An arginine in a surface loop stood out at the binding site, where it lay against a tryptophan of the starting nanobody and paired with one of its glutamates. The target was a polymerase/histidinol phosphatase N-terminal domain-containing protein from Elusimicrobiaceae, possibly a single domain of it. All structures and binding effects described here were computed, and none was measured.

Target sequence: MPKVDLHTHSNFSDGTSTPEEVVLSALKTGITVYALTDHDTTDGVRRAAAVCKEHRILFTPGVEISTREHDHLHFTGYNLDLDNADFQAFLAQNRHNRQERIRQIIRQLQQAGVDITEQDVFSRAPNTVSRAHVADALKAKKIVSSRQEGFRKYLVPGQPGYVPSAGVTAIEAIQHIKRAGGIAVIAHPGIVAEHWNFPAWTEAGLDGVEVFYPAHTFTMRQDLLAIARKYGLLATAGSDYHGPQGGRNSTPGMQIPQSHYDKLLRKLFNR

Starting nanobody: EVQLVESGGGLVQAGGSLRLSCVASGITTSIDNMAWYRQPPGNERDWVATIDYRDPDYADSVKGRFTVSRDNAKNTLYLQMNSLEPEDTATYYCWDFILEIWGQGTLVTVSS

This is the structural model for those sequences.
Amino acid sequence: MPKVDLHTHSNFSDGTSTPEEVVLSALKTGITVYALTDHDTTDGVRRAAAVCKEHRILFTPGVEISTREHDHLHFTGYNLDLDNADFQAFLAQNRHNRQERIRQIIRQLQQAGVDITEQDVFSRAPNTVSRAHVADALKAKKIVSSRQEGFRKYLVPGQPGYVPSAGVTAIEAIQHIKRAGGIAVIAHPGIVAEHWNFPAWTEAGLDGVEVFYPAHTFTMRQDLLAIARKYGLLATAGSDYHGPQGGRNSTPGMQIPQSHYDKLLRKLFNR
Amino acid sequence: EVQLVESGGGLVQAGGSLRLSCVASGITTSIDNMAWYRQPPGNERDWVATIDYRDPDYADSVKGRFTVSRDNAKNTLYLQMNSLEPEDTATYYCWDFILEIWGQGTLVTVSS
Repeated sequence: MPKVDLHTHSNFSDGTSTPEEVVLSALKTGITVYALTDHDTTDGVRRAAAVCKEHRILFTPGVEISTREHDHLHFTGYNLDLDNADFQAFLAQNRHNRQERIRQIIRQLQQAGVDITEQDVFSRAPNTVSRAHVADALKAKKIVSSRQEGFRKYLVPGQPGYVPSAGVTAIEAIQHIKRAGGIAVIAHPGIVAEHWNFPAWTEAGLDGVEVFYPAHTFTMRQDLLAIARKYGLLATAGSDYHGPQGGRNSTPGMQIPQSHYDKLLRKLFNR
Repeated sequence: EVQLVESGGGLVQAGGSLRLSCVASGITTSIDNMAWYRQPPGNERDWVATIDYRDPDYADSVKGRFTVSRDNAKNTLYLQMNSLEPEDTATYYCWDFILEIWGQGTLVTVSS
């Protein structure tokens, strides 16, 4: 079965590896189709593309866009026009919304007596900042021993540093991807089933659904394939790899049936 | 502090059974999207089973021998392991896909 990965993160957002390192890790697993989908930025994409070209990996420019509806309601975009000024301005605004969320997290932690500053956090995230960078700052200051402890003690719902997701709506995310000439896909929908709105998302221009994802059981994948058929959506695949020490225990790459691989090649690469 | 705490590991002879528990405490969310992983000595963590809000799914190596279940009232995930083999020797971890956190692990040793 062919192996692809259309959902990976580098240190341009909350991953632990450079764009080049992520591609090289994916190569070791035998992928033939790749996208880098950093949170709310495309600044790592050209670096990943260069490595993919060198190794003859089919590459598409990608992004993962966060929404305000839920921490895990995200949309990936593919085949993006990276030079679209409106899209880049949209991403910059969403990165600004993240920065404001992180500043509020820091204020709440300070109010709870935690010795952490904006400098401690933002110095670690030269591009898209995230809760992972707050956890890493807490670790660097020896307040916690790991990224995981940072989330458990401070950053998940119910904890002193939790602030609800910020950003754009799902509809805005889809529309901006489409205006950038991109293919809009709902990421890991199985973990946000209570927020599904495929009728409205399809009306807004949704092109695909991530079916082959680590949290998706066989039954979930069958349900998502039925949704894909009903709404004429492309089924995509991705690991959500964040690198070594990224808080996840996965390697890049998702195996998919040949028939779905062929559909990905036609839609993403005109093959 | 949110915690996932695994228990029920131990030493068992091949062909035996164990039931592992993963208790989620301090959470304000459901345990709808959970997984079991295991890390054999000197190896990376391997996927064992996933449970979503409806149905479980299993790695081929454990199908028919292992069963995942959930008690939402107790915020507890279970792994019933039957017909254990020495190759099942590992530290077993639970994982929450929503919170993106691991448990601390419980060691299972299967002797021949």

With each chain numbered sequentially, that arginine was target R248. The binder's CDR3 lay against it and target H72, V156, I191, P214 and A215, while CDR2 met the stretch from target T217 to D223. Each mutant was built on and compared with the current lead, initially the starting nanobody.

G26->D/Y53->V was predicted to weaken binding greatly. Binder Y53 had rested on target A193 and M220, whereas the shorter valine only grazed M220. The aspartate lost the glycine's faint contact with target Q159, and binder E1 lost its hydrogen bond to that residue. The cost could not be assigned to either change alone.

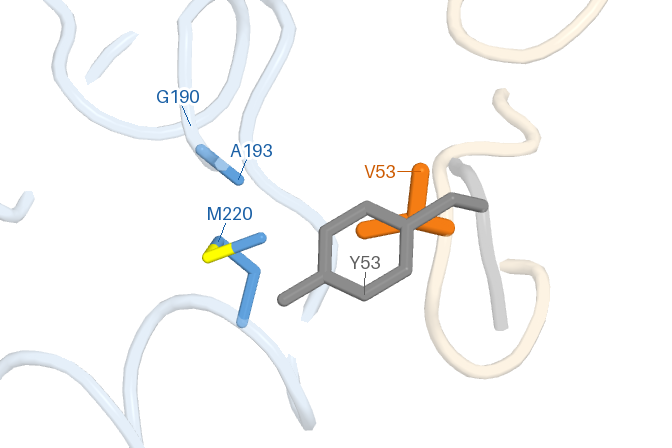
Y53->V is shown with target G190, A193 and M220, with the old side chain gray, the new one orange and target residues blue. Throughout, dashed lines are the polar contacts of just the one model drawn; the text counts only contacts that most of the models share.

With T28->N/F97->L, the modelled interface deteriorated sharply. Binder T28 had only brushed target P157 and G158, but F97 had covered target P214 and A215. The mutant could not be placed reliably, so a need for the broad aromatic face was only an inference.

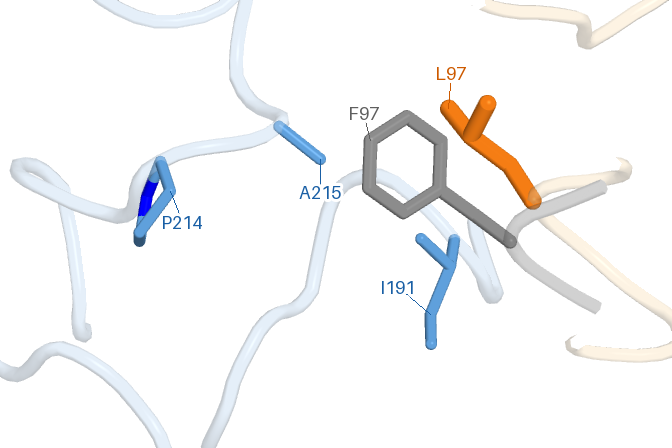
F97->L is shown beside target I191, P214 and A215.

The calculation strongly disfavored N33->R/D52->N. Binder N33 had lain against target I191, and D52 had hydrogen-bonded to target T217. No dependable complex emerged. A long, charged arginine may have suited the nonpolar isoleucine poorly, or the amide may have been a weaker acceptor for the threonine hydroxyl.

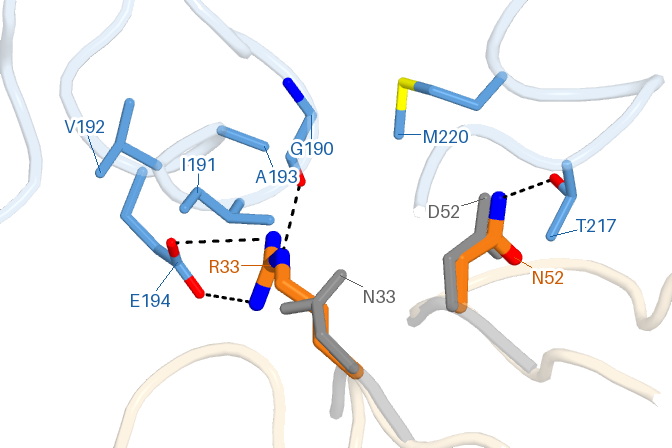
N33->R/D52->N is drawn among target residues including I191, E194 and T217.

T28->P/E100->Q brought a large predicted loss. Binder E100 had touched target H72 and formed the salt bridge with R248, which neutral glutamine could not retain. Proline could also have distorted CDR1, and the mutant's uncertain placement left the cause unresolved.

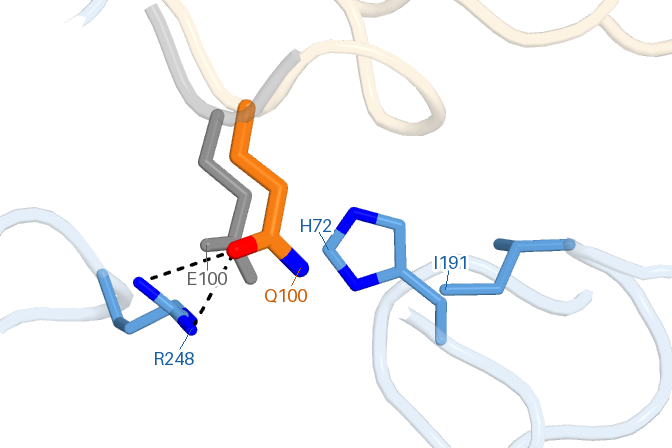
E100->Q appears with target H72, I191 and R248.

N33->V/Y53->T was predicted to improve binding. Binder position 33 exchanged its contact with target I191 for one with A215, a reasonable nonpolar partner for valine. Threonine gave up the tyrosine's packing against target A193 and M220, so that packing appeared dispensable, at least alongside V33. Both changes were carried forward in the current lead.

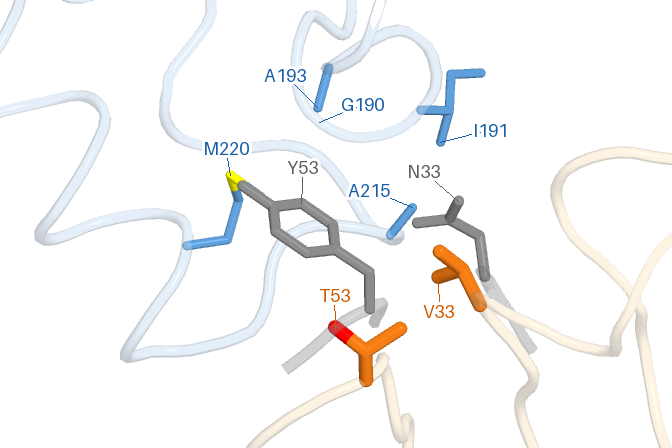
N33->V/Y53->T is shown near target I191, A193, A215 and M220.

For D55->L/E100->Q, the calculation predicted severely impaired binding. Binder Q100 hydrogen-bonded to target R248 but lacked the glutamate's salt bridge, its contact with H72 and its backbone bond to Q148. At binder position 55, a hydrogen bond to target T219 gave way to a backbone bond to T217, and nearby binder D57 lost its salt bridge with target R221. Disturbance of either loop could have been responsible.

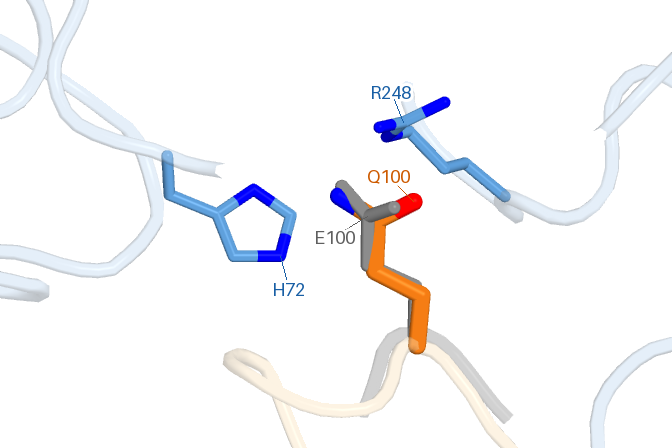
E100->Q is drawn beside target H72 and R248.

The modelled interface deteriorated markedly with R54->K/E100->H/I101->W. Binder R54 and E100 had paired with target D223 and R248, respectively, and binder I101 had nestled against target Q148 and R152. Altered charge pairing or crowding by tryptophan was plausible, but there was no trustworthy structure to check.

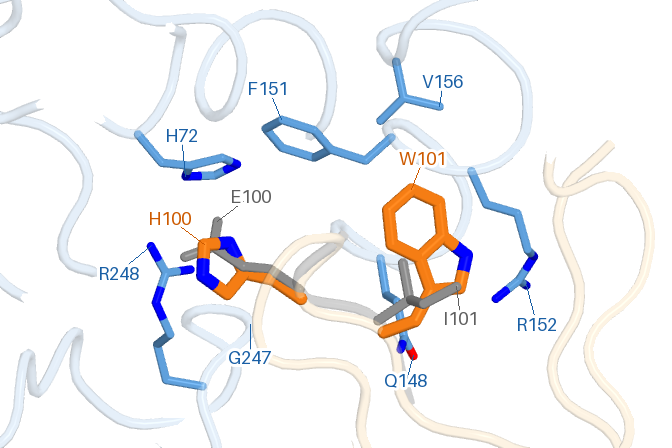
E100->H/I101->W appears among target residues including H72, Q148, R152 and R248.

F97->I/L99->E was heavily disfavored by the calculation. It removed the ring lying on target P214 and A215 and put a carboxylate where leucine had met target V156. Both changes probably matched these nonpolar surfaces poorly, although the new contacts could not be established.

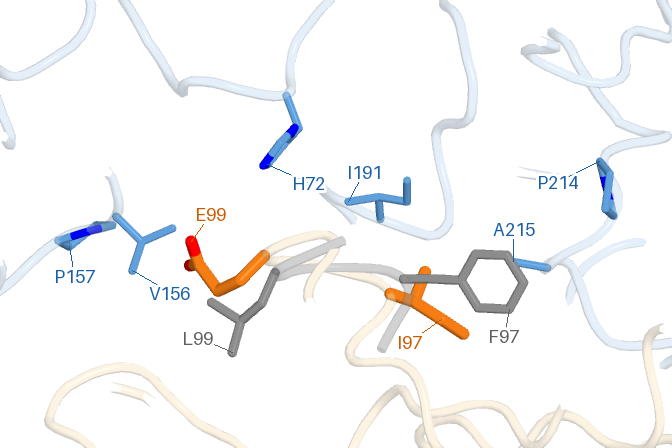
F97->I/L99->E is shown with target V156, P214, A215 and their neighbors.

D32->K/E100->K gave a predicted gain. Binder K100 lay against target R248 despite their like charges, giving up the glutamate's salt bridge and its contacts with target H72 and Q148. Neither residue at binder position 32 touched the target steadily. The contacts did not readily explain the result, though removing the glutamate's repulsion with target D240 may have helped. Both lysines entered the current lead.

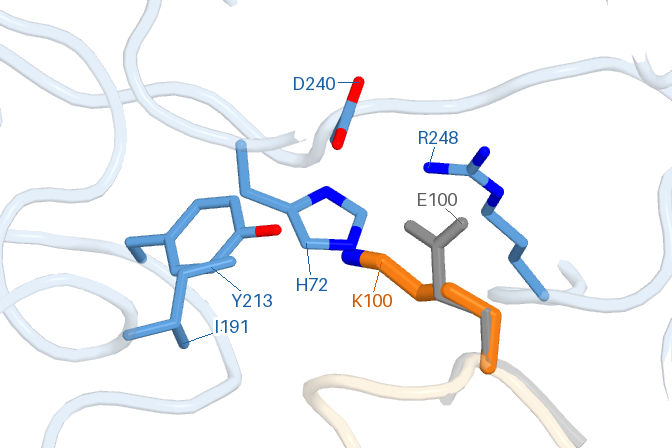
E100->K is drawn with target H72, Y213, D240 and R248.

D57->T/I98->P was predicted to impair binding severely. Binder D57 had hydrogen-bonded to the backbone of target F218 and paired with R221, while the backbone of binder I98 had bonded to target H72. No reliable arrangement was found. Threonine lacked the carboxylate and proline the backbone amide hydrogen, so either could have broken a polar attachment.

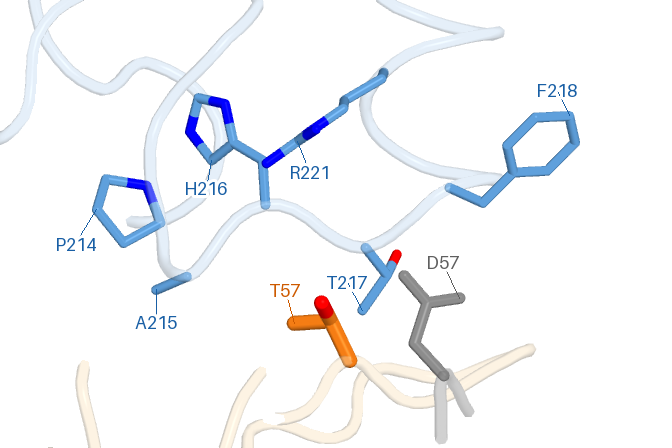
D57->T appears beside target T217, F218 and R221.

V33->F/D55->G/F97->W left predicted binding essentially unchanged. Binder F33 reached target G190, I191 and M220 in place of A215, and binder W97 kept target P214 and A215 while adding R248. The glycine remained peripheral. Meanwhile, binder D57 lost its salt bridge and binder K100 left target R248, so gains and losses may have cancelled.

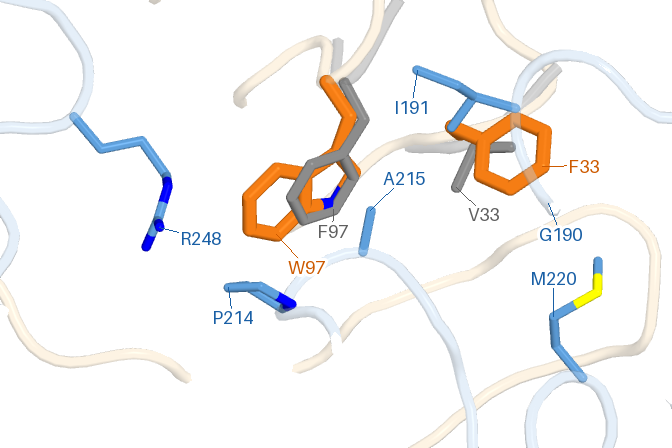
V33->F/F97->W is shown among target G190, I191, P214, A215, M220 and R248.

With D55->S/P56->T/F97->W, the modelled interface improved. Binder W97 extended the packing on target P214 and A215 to Y213. Binder S55 hydrogen-bonded to target T217 and rested on T219, both of which the aspartate had only skimmed in the current lead, while binder T56 grazed target T217. The backbone of binder K100 gained a bond to target Q148, and the salt bridge from binder D57 to target R221 disappeared. Tryptophan had also been present in the preceding, neutral mutant, so it could not take sole credit. All three changes were kept.

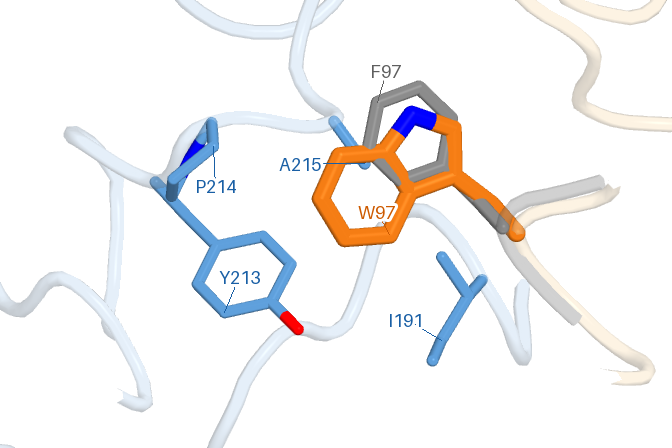
F97->W is drawn against target I191, Y213, P214 and A215.

A large predicted loss followed W97->Q/L99->I/I101->Q. Glutamines replaced the hydrophobic side chains that had covered target Y213 to A215 and met Q148 and R152, and isoleucine altered the shape facing target V156. Lost nonpolar packing was a likely cause, though the mutant's position remained uncertain.

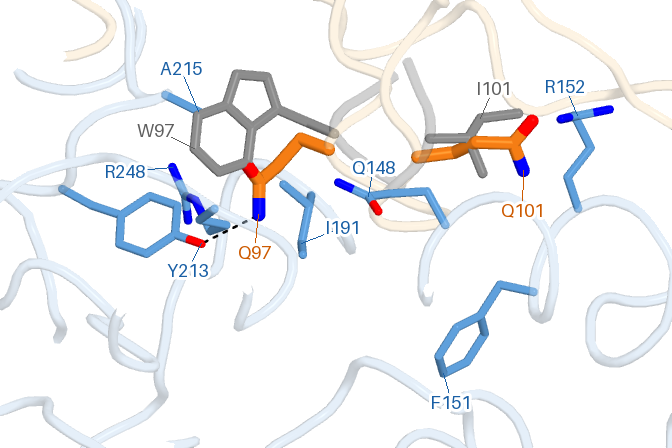
W97->Q/I101->Q appears with target residues including Q148, R152, Y213 and A215.

K32->R/R54->K/D57->G was predicted to weaken binding drastically. In the current lead, binder K32 had come to pair with target E194, alongside the pairing of binder R54 with target D223. Both replacements kept the charge but altered its geometry, and glycine removed the side chain engaging target T217 and F218. No credible complex was available to separate these effects.

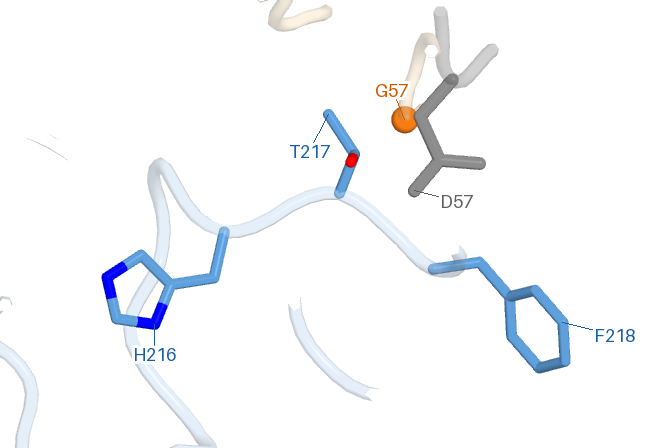
D57->G is shown beside target H216, T217 and F218.

T28->I/R54->F/S55->I was strongly disfavored by the calculation. The hydrophobic replacements could reproduce neither the salt bridge from binder R54 to target D223 nor the hydrogen bond from binder S55 to target T217. This suggested a preference for polar partners there, although the mutant had no well-defined orientation.

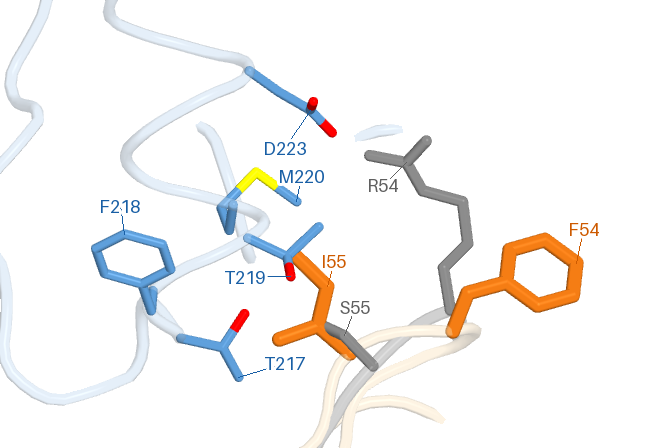
R54->F/S55->I, laid onto the current lead's pose, is drawn with target T217, T219, M220 and D223.

The best design overall carried D32->K/N33->V/Y53->T/D55->S/P56->T/F97->W/E100->K. It showed a large predicted gain over the starting nanobody, and its interface was modelled with confidence.

Final nanobody: EVQLVESGGGLVQAGGSLRLSCVASGITTSIKVMAWYRQPPGNERDWVATIDTRSTDYADSVKGRFTVSRDNAKNTLYLQMNSLEPEDTATYYCWDWILKIWGQGTLVTVSS

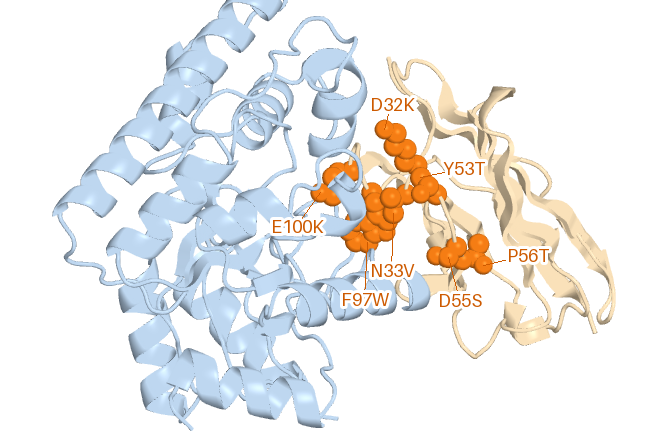
The whole final complex is shown with the target pale blue, the binder pale orange and the side chains that differ from the start as orange spheres.

The predictions favored a binder that combined nonpolar packing in CDR3 with polar contacts in CDR2. In CDR3, this meant an aromatic residue at position 97 over target P214 and A215, with aliphatic side chains at 98, 99 and 101 against target I191, V156 and R152, respectively. In CDR2, it meant hydrogen-bonding groups at 52 and 55 for target T217, aspartate at 57 for the target F218 backbone, and arginine at 54 for target D223. The salt bridge to target R221 was dispensable. Binder V33 and T53 were favored as a pair, as were K32 and K100, so target R248 did not demand an acidic partner. The unchanged framework completed the interface, with binder E1 and V2 at target R152, R45 at target N249, and W102 at target Q148 and G247.

The calculation disfavored mutants that removed the ring at binder position 97, put proline at 98 or a charge at 99, or replaced R54 or D57. Because changes always came in combination, each of these preferences remained an inference.